User: The target is a bacterial superoxide dismutase: MQILALEKELKAIDARKHAEVLRQEAAAVWTLKKRSVIRDIWFTVRGRHAVVMLECDTEDEAVQHLNSLPLVREGFIAFEVSALRSYDGFDRLIAGEWAPT
The starting binder is an antibody Fv: VH: EVQLLESGGGLVQPGGSLRLSCAASGFTFSGYEMSWVRQAPGKGLEWVSSIEGFSGSTYYADSVKGRFTISRDNSKNTLYLQMNSLRAEDTAVYYCARVNIYKSASLGGMDVWGQGTTVTVSS VL: QAVLTQPASLSASPGASASLTCTLRSGISVGDYLIYWYQQKPGSPPQYLLRYMNDKFKQQGSGVPSRFSGSKDASANAGILLISGLQSEDEADYYCMINHDEDLVFGGGTKLTVL

In silico complex, binder last:
């Protein structure tokens, strides 16, 4: 299943002061991408918050992988996770719900 | 019901070895981070070691680093602590604890504890 | 030089409030840490109470009464466990904990007496 994870900031990150943990974070994210656990990762334009798309069997599994990330373990960030399912609104366009005039 | 049961404690001489076990039931053991926490007689809590579920990453208190080894067998739902080169200051009740998982990905509290197993290091 | 310092004991009356402090050493700031709290009654293992980062990020343990709450006092560099409406069953040892430099660190504990 696909799980969306949205960053929640807990304490400020300084690129100079926290350079080592940020490098470790990048390596951890790389590992999860190579394992196809993280499918995609972005930052928001406003606020530079991480947005992660994960492929896991459950929400709990996604949380467990995210809990291995250095920024999460060190208390800089948390993630709010949501399991996703397919958009089904197009089903209204199929026979039985939508009839041509 | 979620349960943790420690075993393997006993009386041992300084320099000796013991292996503690923690049998887990009532939850999906393989996903949870697990910890060992000890408490010397009349004293406070001291974290000893932790092991992550999926990654298998291990963490140790400085006081035990190089002497103790945490491990897990997910097929047997069992957590282990191999204790070598034991010292009198290792005398304590040893607790097995589960680190909780929240809908917010963050390091959890230890929400389930065993009853503990007693290790006494004495000549 | 301990990372976390707690007073050894505290007494309070039934029905009153108790404010248990967990002071971080100089060089680290309470604002940077999730503060975890545990209760331990004699002869029993510890029980998880709650964790607190700020009012927007906190979590109560399962079955823990709402009269237990967390906060921080930045001027004292301390985490606070507040227990309101004290009951005789609240008599216990209380430990704070943080994750510091990949180590889980407990405070020395506070023995709360309800009398």
């Amino acid at each position: 299943m696909q799980i969306l994870a949205l960053e929640k900031e807990l304490k400020a990150i300084d690129a100079r002061k926290h350079a080592e943990v940020l490098r470790q974070e990048a390596a951890a994210v790389w590992t999860l991408k190579k394992r196809s656990v993280i499918r995609d990762i972005w930052f928001t334009v406003r606020g530079r918050h991480a947005v992660v798309m994960l492929e896991c069997d459950t929400e709990d599994e996604a949380v467990q992988h995210l809990n291995s990330l250095p920024l999460v373990r060190e208390g800089f960030i948390a993630f709010e996770v949501s399991a996703l399912r397919s958009y089904d609104g197009f089903d209204r366009l199929i026979a039985g719900e939508w009839a041509p005039t | 019901e979620v349960q943790l049961l420690e075993s393997g404690g006993g009386l041992v001489q300084p320099g000796g070895s013991l292996r503690l076990s923690c049998a887990a039931s009532g939850f999906t053991f393989s996903g949870y981070e697990m910890s060992w926490v000890r408490q010397a007689p009349g004293k406070g809590l001291e974290w000893v070691s932790s092991i992550e579920g999926f990654s298998g990453s291990t963490y140790y208190a400085d006081s035990v680093k190089g002497r103790f080894t945490i491990s897990r067998d997910n097929s047997k739902n069992t957590l282990y602590l191999q204790m070598n080169s034991l010292r009198a200051e290792d005398t304590a009740v040893y607790y097995c604890a589960r680190v909780n998982i929240y809908k917010s990905a963050s390091l959890g509290g230890m929400d389930v504890w065993g009853q503990g197993t007693t290790v006494t290091v004495s000549s | 030089q301990a990372v976390l310092t707690q007073p050894a004991s505290l007494s309070a009356s039934p029905g009153a409030s108790a404010s248990l402090t967990c002071t971080l050493r100089s060089g680290i700031s309470v604002g940077d840490y999730l503060i975890y709290w545990y209760q331990q009654k004699p002869g029993s293992p510890p029980q998880y109470l709650l964790r607190y980062m700020n009012d927007k990020f906190k979590q109560q343990g399962s079955g823990v009464p709402s009269r237990f709450s967390g906060s921080k006092d930045a001027s004292a560099n301390a985490g606070i466990l507040l227990i309101s409406g004290l009951q005789s069953e609240d008599e216990a040892d209380y430990y704070c904990m943080i994750n510091h430099d990949e180590d889980l660190v407990f405070g020395g504990g506070t023995k709360l007496t309800v009398l």
Where do they meet?

Reply: The site spans a helical stretch from Glu59 to Glu74, plus Lys8 to Lys11 and the strand from Ala78 to Val81. Target residues have no prefix, while H: and L: mark the binder's heavy and light chains, each numbered sequentially. All structures and outcomes here are a model's predictions, plausible but unconfirmed by experiment.

User: What does H:Ser106→Arg do in CDR-H3?

Reply: Predicted affinity decreases sharply. The serine has a backbone hydrogen bond to Asn67, whereas the arginine variant cannot be placed reliably. A long, charged side chain may not fit here.

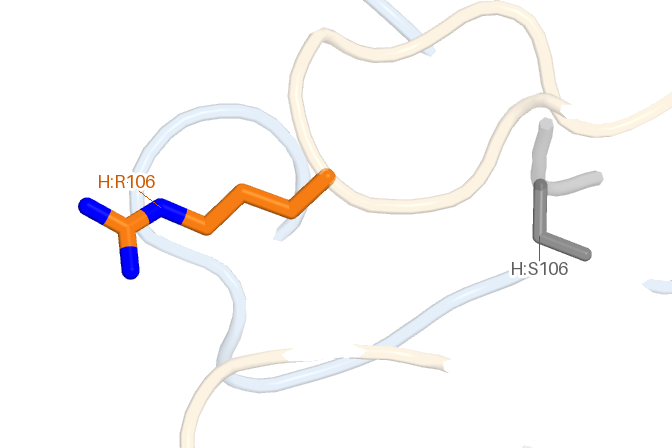
H:Ser106→Arg, with the old binder overlaid on the new pose, the old side chain gray and the new orange; target residues, blue elsewhere, are too distant to appear. In every panel, a dashed line is a polar contact in that particular model; only those that persist from model to model count as bonds in the text.

User: What about H:Ala105→Thr with L:Lys56→Pro?

Reply: The pair comes out far behind the start in the prediction. H:Ala105 nestles against Val63, Leu66 and Phe79 and pairs its backbone with Phe79, while L:Lys56 in CDR-L2 has a backbone hydrogen bond to Lys8. The variant's pose is uncertain, and either substitution could be responsible.

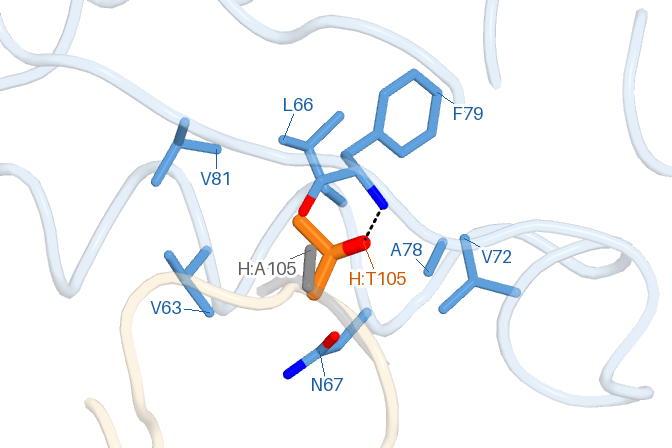
H:Ala105→Thr among target residues including Val63, Leu66 and Phe79.

User: And H:Ala105→Val alone?

Reply: It badly underperforms the start in silico, with no dependable pose. Valine suits a hydrophobic patch chemically, so the likely problem is that its branched side chain needs more room than alanine's methyl group.

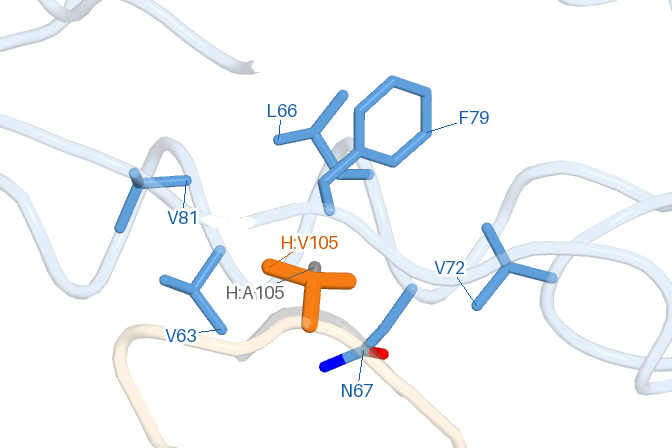
H:Ala105→Val with Val63, Leu66 and Phe79 nearby.

User: How does H:Lys103→Asn fare in the same loop?

Reply: It is inferior to the start by the score. Lysine only grazes Val63 and Phe79 to Val81, and asparagine gains a backbone-to-backbone hydrogen bond with Val81, so the contacts don't explain the result. Losing a positive charge near Glu59 and Glu80 might matter.

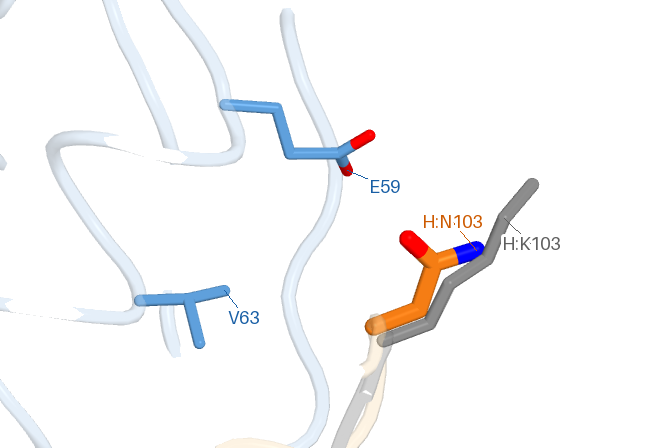
H:Lys103→Asn beside Glu59 and Val63.

User: What happens with H:Gly31→Leu plus H:Ser104→Tyr?

Reply: Predicted affinity increases, making this the running best. In CDR-H1, leucine keeps glycine's backbone hydrogen bond to Gln64 and adds packing against Glu61. In CDR-H3, serine only brushes Phe79, whereas tyrosine rests against Lys8 and Glu80. Both plausibly cover more target surface, though neither can be credited alone.

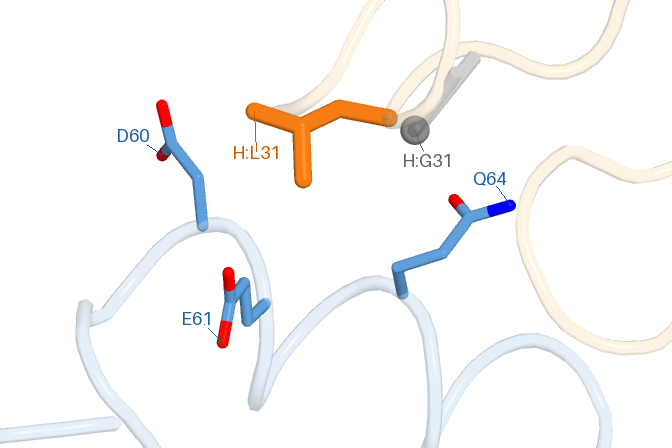
H:Gly31→Leu with Asp60, Glu61 and Gln64.

User: From there, what does H:Leu31→Asn do?

Reply: It outperforms the leucine variant in silico and is carried forward with H:Tyr104. Asparagine replaces leucine's contacts with a hydrogen bond to Glu61, suggesting that this acidic spot prefers a polar partner. Neighbouring H:Tyr32 also gains a hydrogen bond to Asp60 and packing against Asp60 and Gln64. These gains apparently outweigh the lost packing of H:Ile101 on Val63 and L:Phe57 on Leu10, and the lost backbone bond between L:Asp32 and Lys11.

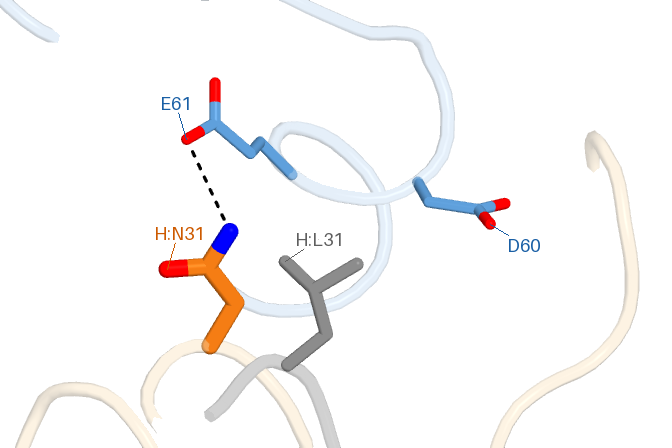
H:Leu31→Asn next to Asp60 and Glu61.

User: How about H:Tyr32→Trp together with H:Ser106→Gly?

Reply: This is predicted to impair binding severely relative to the running best. The model cannot settle on a pose, so the fate of the original bonds to Asp60 and Asn67 is unknown. Tryptophan lacks tyrosine's hydroxyl and glycine may loosen CDR-H3, but their effects cannot be separated.

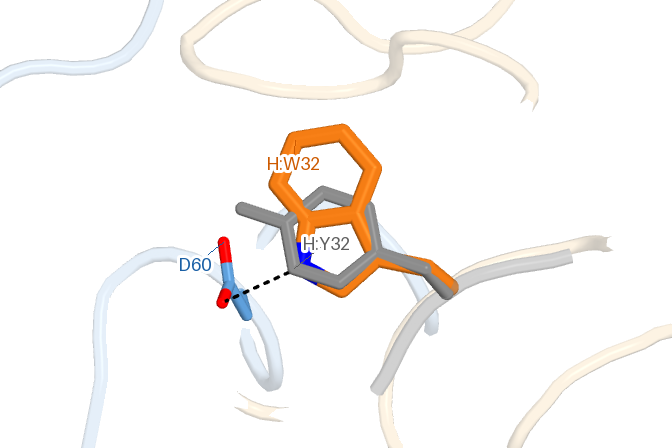
H:Tyr32→Trp near Asp60, with the old binder overlaid on the new pose.

User: What does L:Asn54→Asp do in CDR-L2?

Reply: It comes out ahead in the prediction and joins the running best. Asparagine has no steady target contact, while aspartate forms a salt bridge with Lys8. The two side chains are nearly the same size, so the complementary charge is the likely reason.

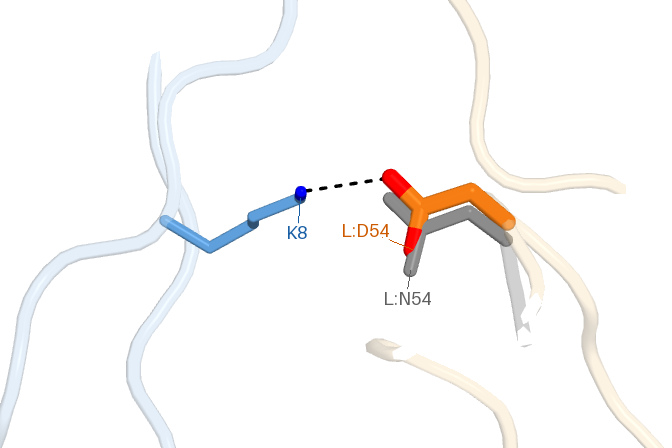
L:Asn54→Asp alongside Lys8.

User: And H:Ala105→Met?

Reply: Predicted affinity decreases steeply. Alanine's fit against Val63, Leu66 and Phe79 gives way to an unreliable pose. Methionine is flexible and unbranched, which suggests that size itself is a problem here.

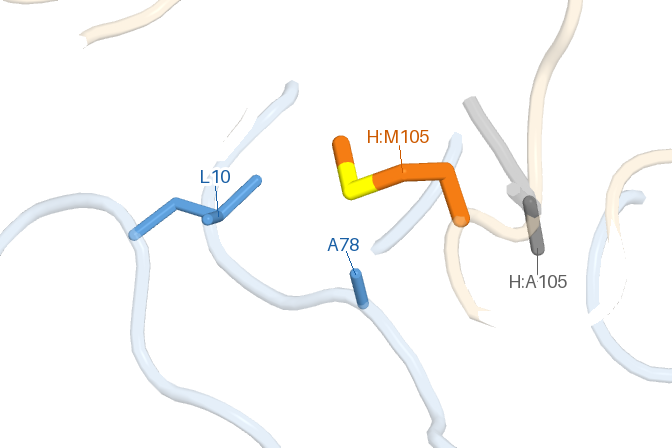
H:Ala105→Met with Leu10 and Ala78, the old binder superimposed on the new pose.

User: What follows from H:Tyr102→Trp in CDR-H3?

Reply: The variant is far inferior to the running best by the score. Tyrosine hydrogen-bonds to Glu59, but tryptophan merely skims Asp60, and H:Asn100 loses its bond to Gln64. The larger ring probably cannot put a donor where the hydroxyl sits.

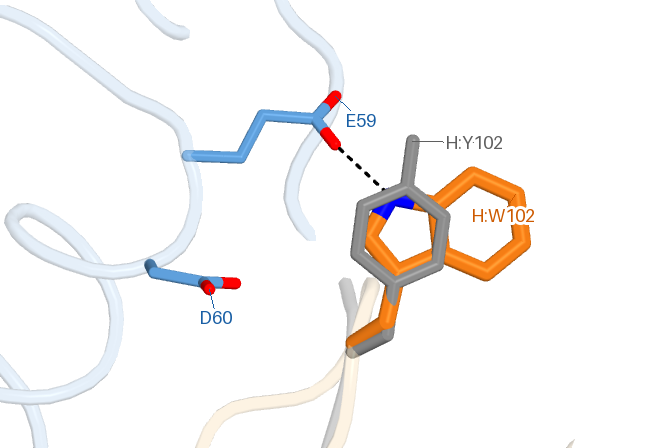
H:Tyr102→Trp beside Glu59 and Asp60.

User: What if H:Tyr32→Trp is paired with H:Leu107→Ser?

Reply: That underperforms the running best by a wide margin in silico. Tryptophan still lies against Asp60 and Gln64 but lacks the hydrogen bond to Asp60. In CDR-H3, leucine's packing against Arg73 dwindles to serine's faint contact with Asn67, Val72 and Arg73. H:Phe54 also loses its packing against Glu61, and H:Asn100 its bond to Asp60. Either substitution, or both, could account for the drop.

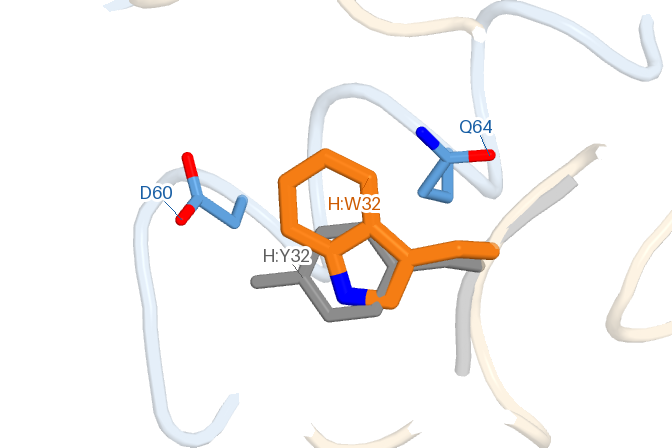
H:Tyr32→Trp with Asp60 and Gln64.

User: How does H:Asn100→Tyr compare?

Reply: It comes out behind the running best in the prediction. This CDR-H3 asparagine hydrogen-bonds to both Asp60 and Gln64. Tyrosine keeps the Asp60 bond and leans on Asp60 and Val63, but the Gln64 bond goes, as does the one between H:Tyr102 and Glu59. Added packing seems not to repay the disrupted polar network.

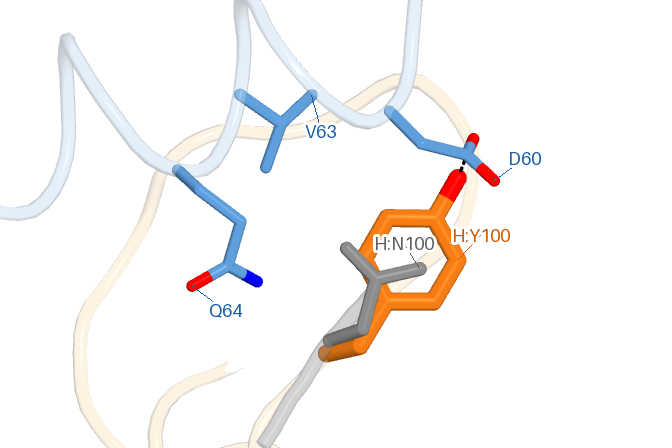
H:Asn100→Tyr amid Asp60, Val63 and Gln64.

User: What about H:Tyr104→Phe with L:Asp32→Lys?

Reply: Together they are predicted to impair binding greatly. The heavy-chain ring still touches Glu80 and the CDR-L1 residue still touches Lys11, so packing offers no explanation. Putting a positive charge beside Lys11 could be repulsive, though the missing tyrosine hydroxyl may also count.

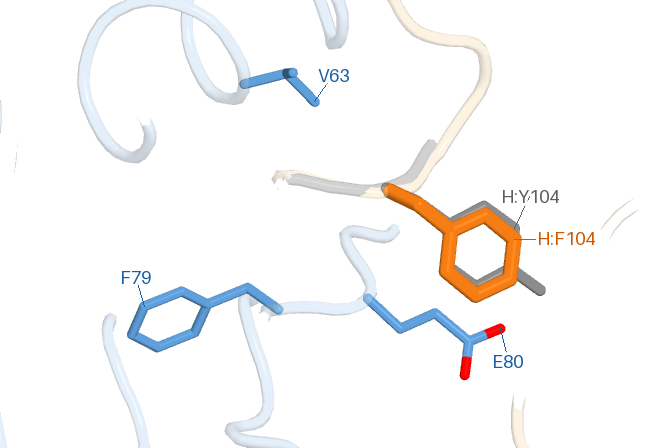
H:Tyr104→Phe near Val63, Phe79 and Glu80.

User: What does H:Ala105→Pro do?

Reply: By the score it is much inferior to the running best, and its placement is uncertain. Proline's ring may crowd the space that alanine fills, and without an amide hydrogen it could also disrupt the backbone pairing with Phe79.

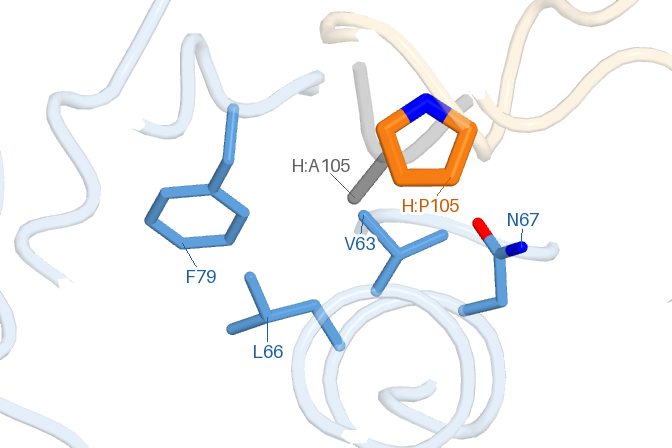
H:Ala105→Pro with Val63, Leu66, Asn67 and Phe79.

User: And H:Tyr102→Val?

Reply: Predicted affinity decreases, though less than with tryptophan. Valine gives up the Glu59 hydrogen bond and hardly reaches Asp60. Both a larger and a smaller replacement lose that bond, which points to tyrosine's reach and hydroxyl as the useful features.

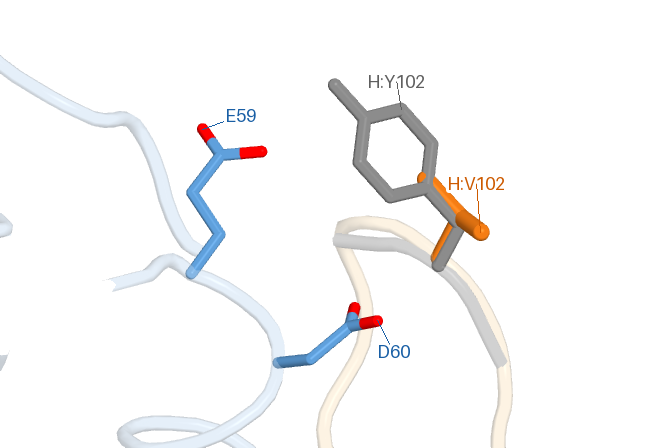
H:Tyr102→Val next to Glu59 and Asp60.

User: Which design is best overall?

Reply: The one carrying H:Gly31→Asn, H:Ser104→Tyr and L:Asn54→Asp, which far outperforms the start in silico and has a confidently modelled interface.

Its sequence is: VH: EVQLLESGGGLVQPGGSLRLSCAASGFTFSNYEMSWVRQAPGKGLEWVSSIEGFSGSTYYADSVKGRFTISRDNSKNTLYLQMNSLRAEDTAVYYCARVNIYKYASLGGMDVWGQGTTVTVSS VL: QAVLTQPASLSASPGASASLTCTLRSGISVGDYLIYWYQQKPGSPPQYLLRYMDDKFKQQGSGVPSRFSGSKDASANAGILLISGLQSEDEADYYCMINHDEDLVFGGGTKLTVL

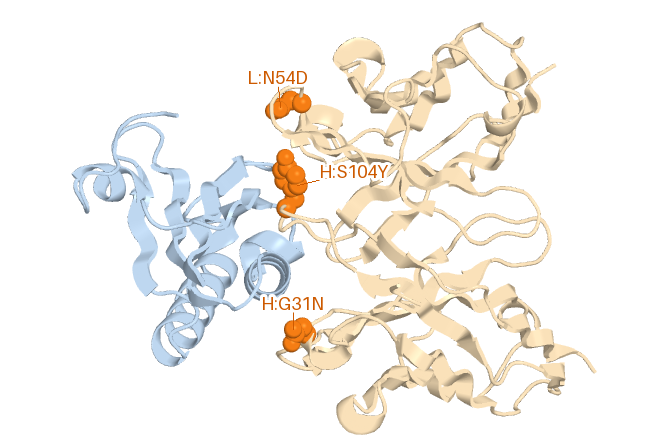
The whole final complex, with the target pale blue, the binder pale orange and side chains that differ from the start as orange spheres.

User: What does this target want from a binder?

Reply: The predictions favor a small alanine at H:105, tucked against Val63, Leu66 and Phe79, with serine beside it at H:106. Along Glu59, Asp60, Glu61 and Gln64, they favor hydrogen-bonding side chains: H:Asn31, H:Tyr32, H:Asn100 and H:Tyr102.

The target's basic residues are best met with acids and aromatic rings. Arg73 takes salt bridges from H:Glu33 and H:Glu52 and contact from H:Tyr59, although these positions are not varied, and Lys8 pairs with L:Asp54 and L:Phe57. H:Tyr104, H:Leu107 and L:Asp32 also look worth keeping, on the evidence of paired substitutions only.

The predictions argue against extra bulk at H:105 or H:106, against asparagine in place of H:Lys103, and against trading hydrogen bonds to the acidic helix for a bigger ring. More tentatively, they disfavor a positive charge facing Lys11.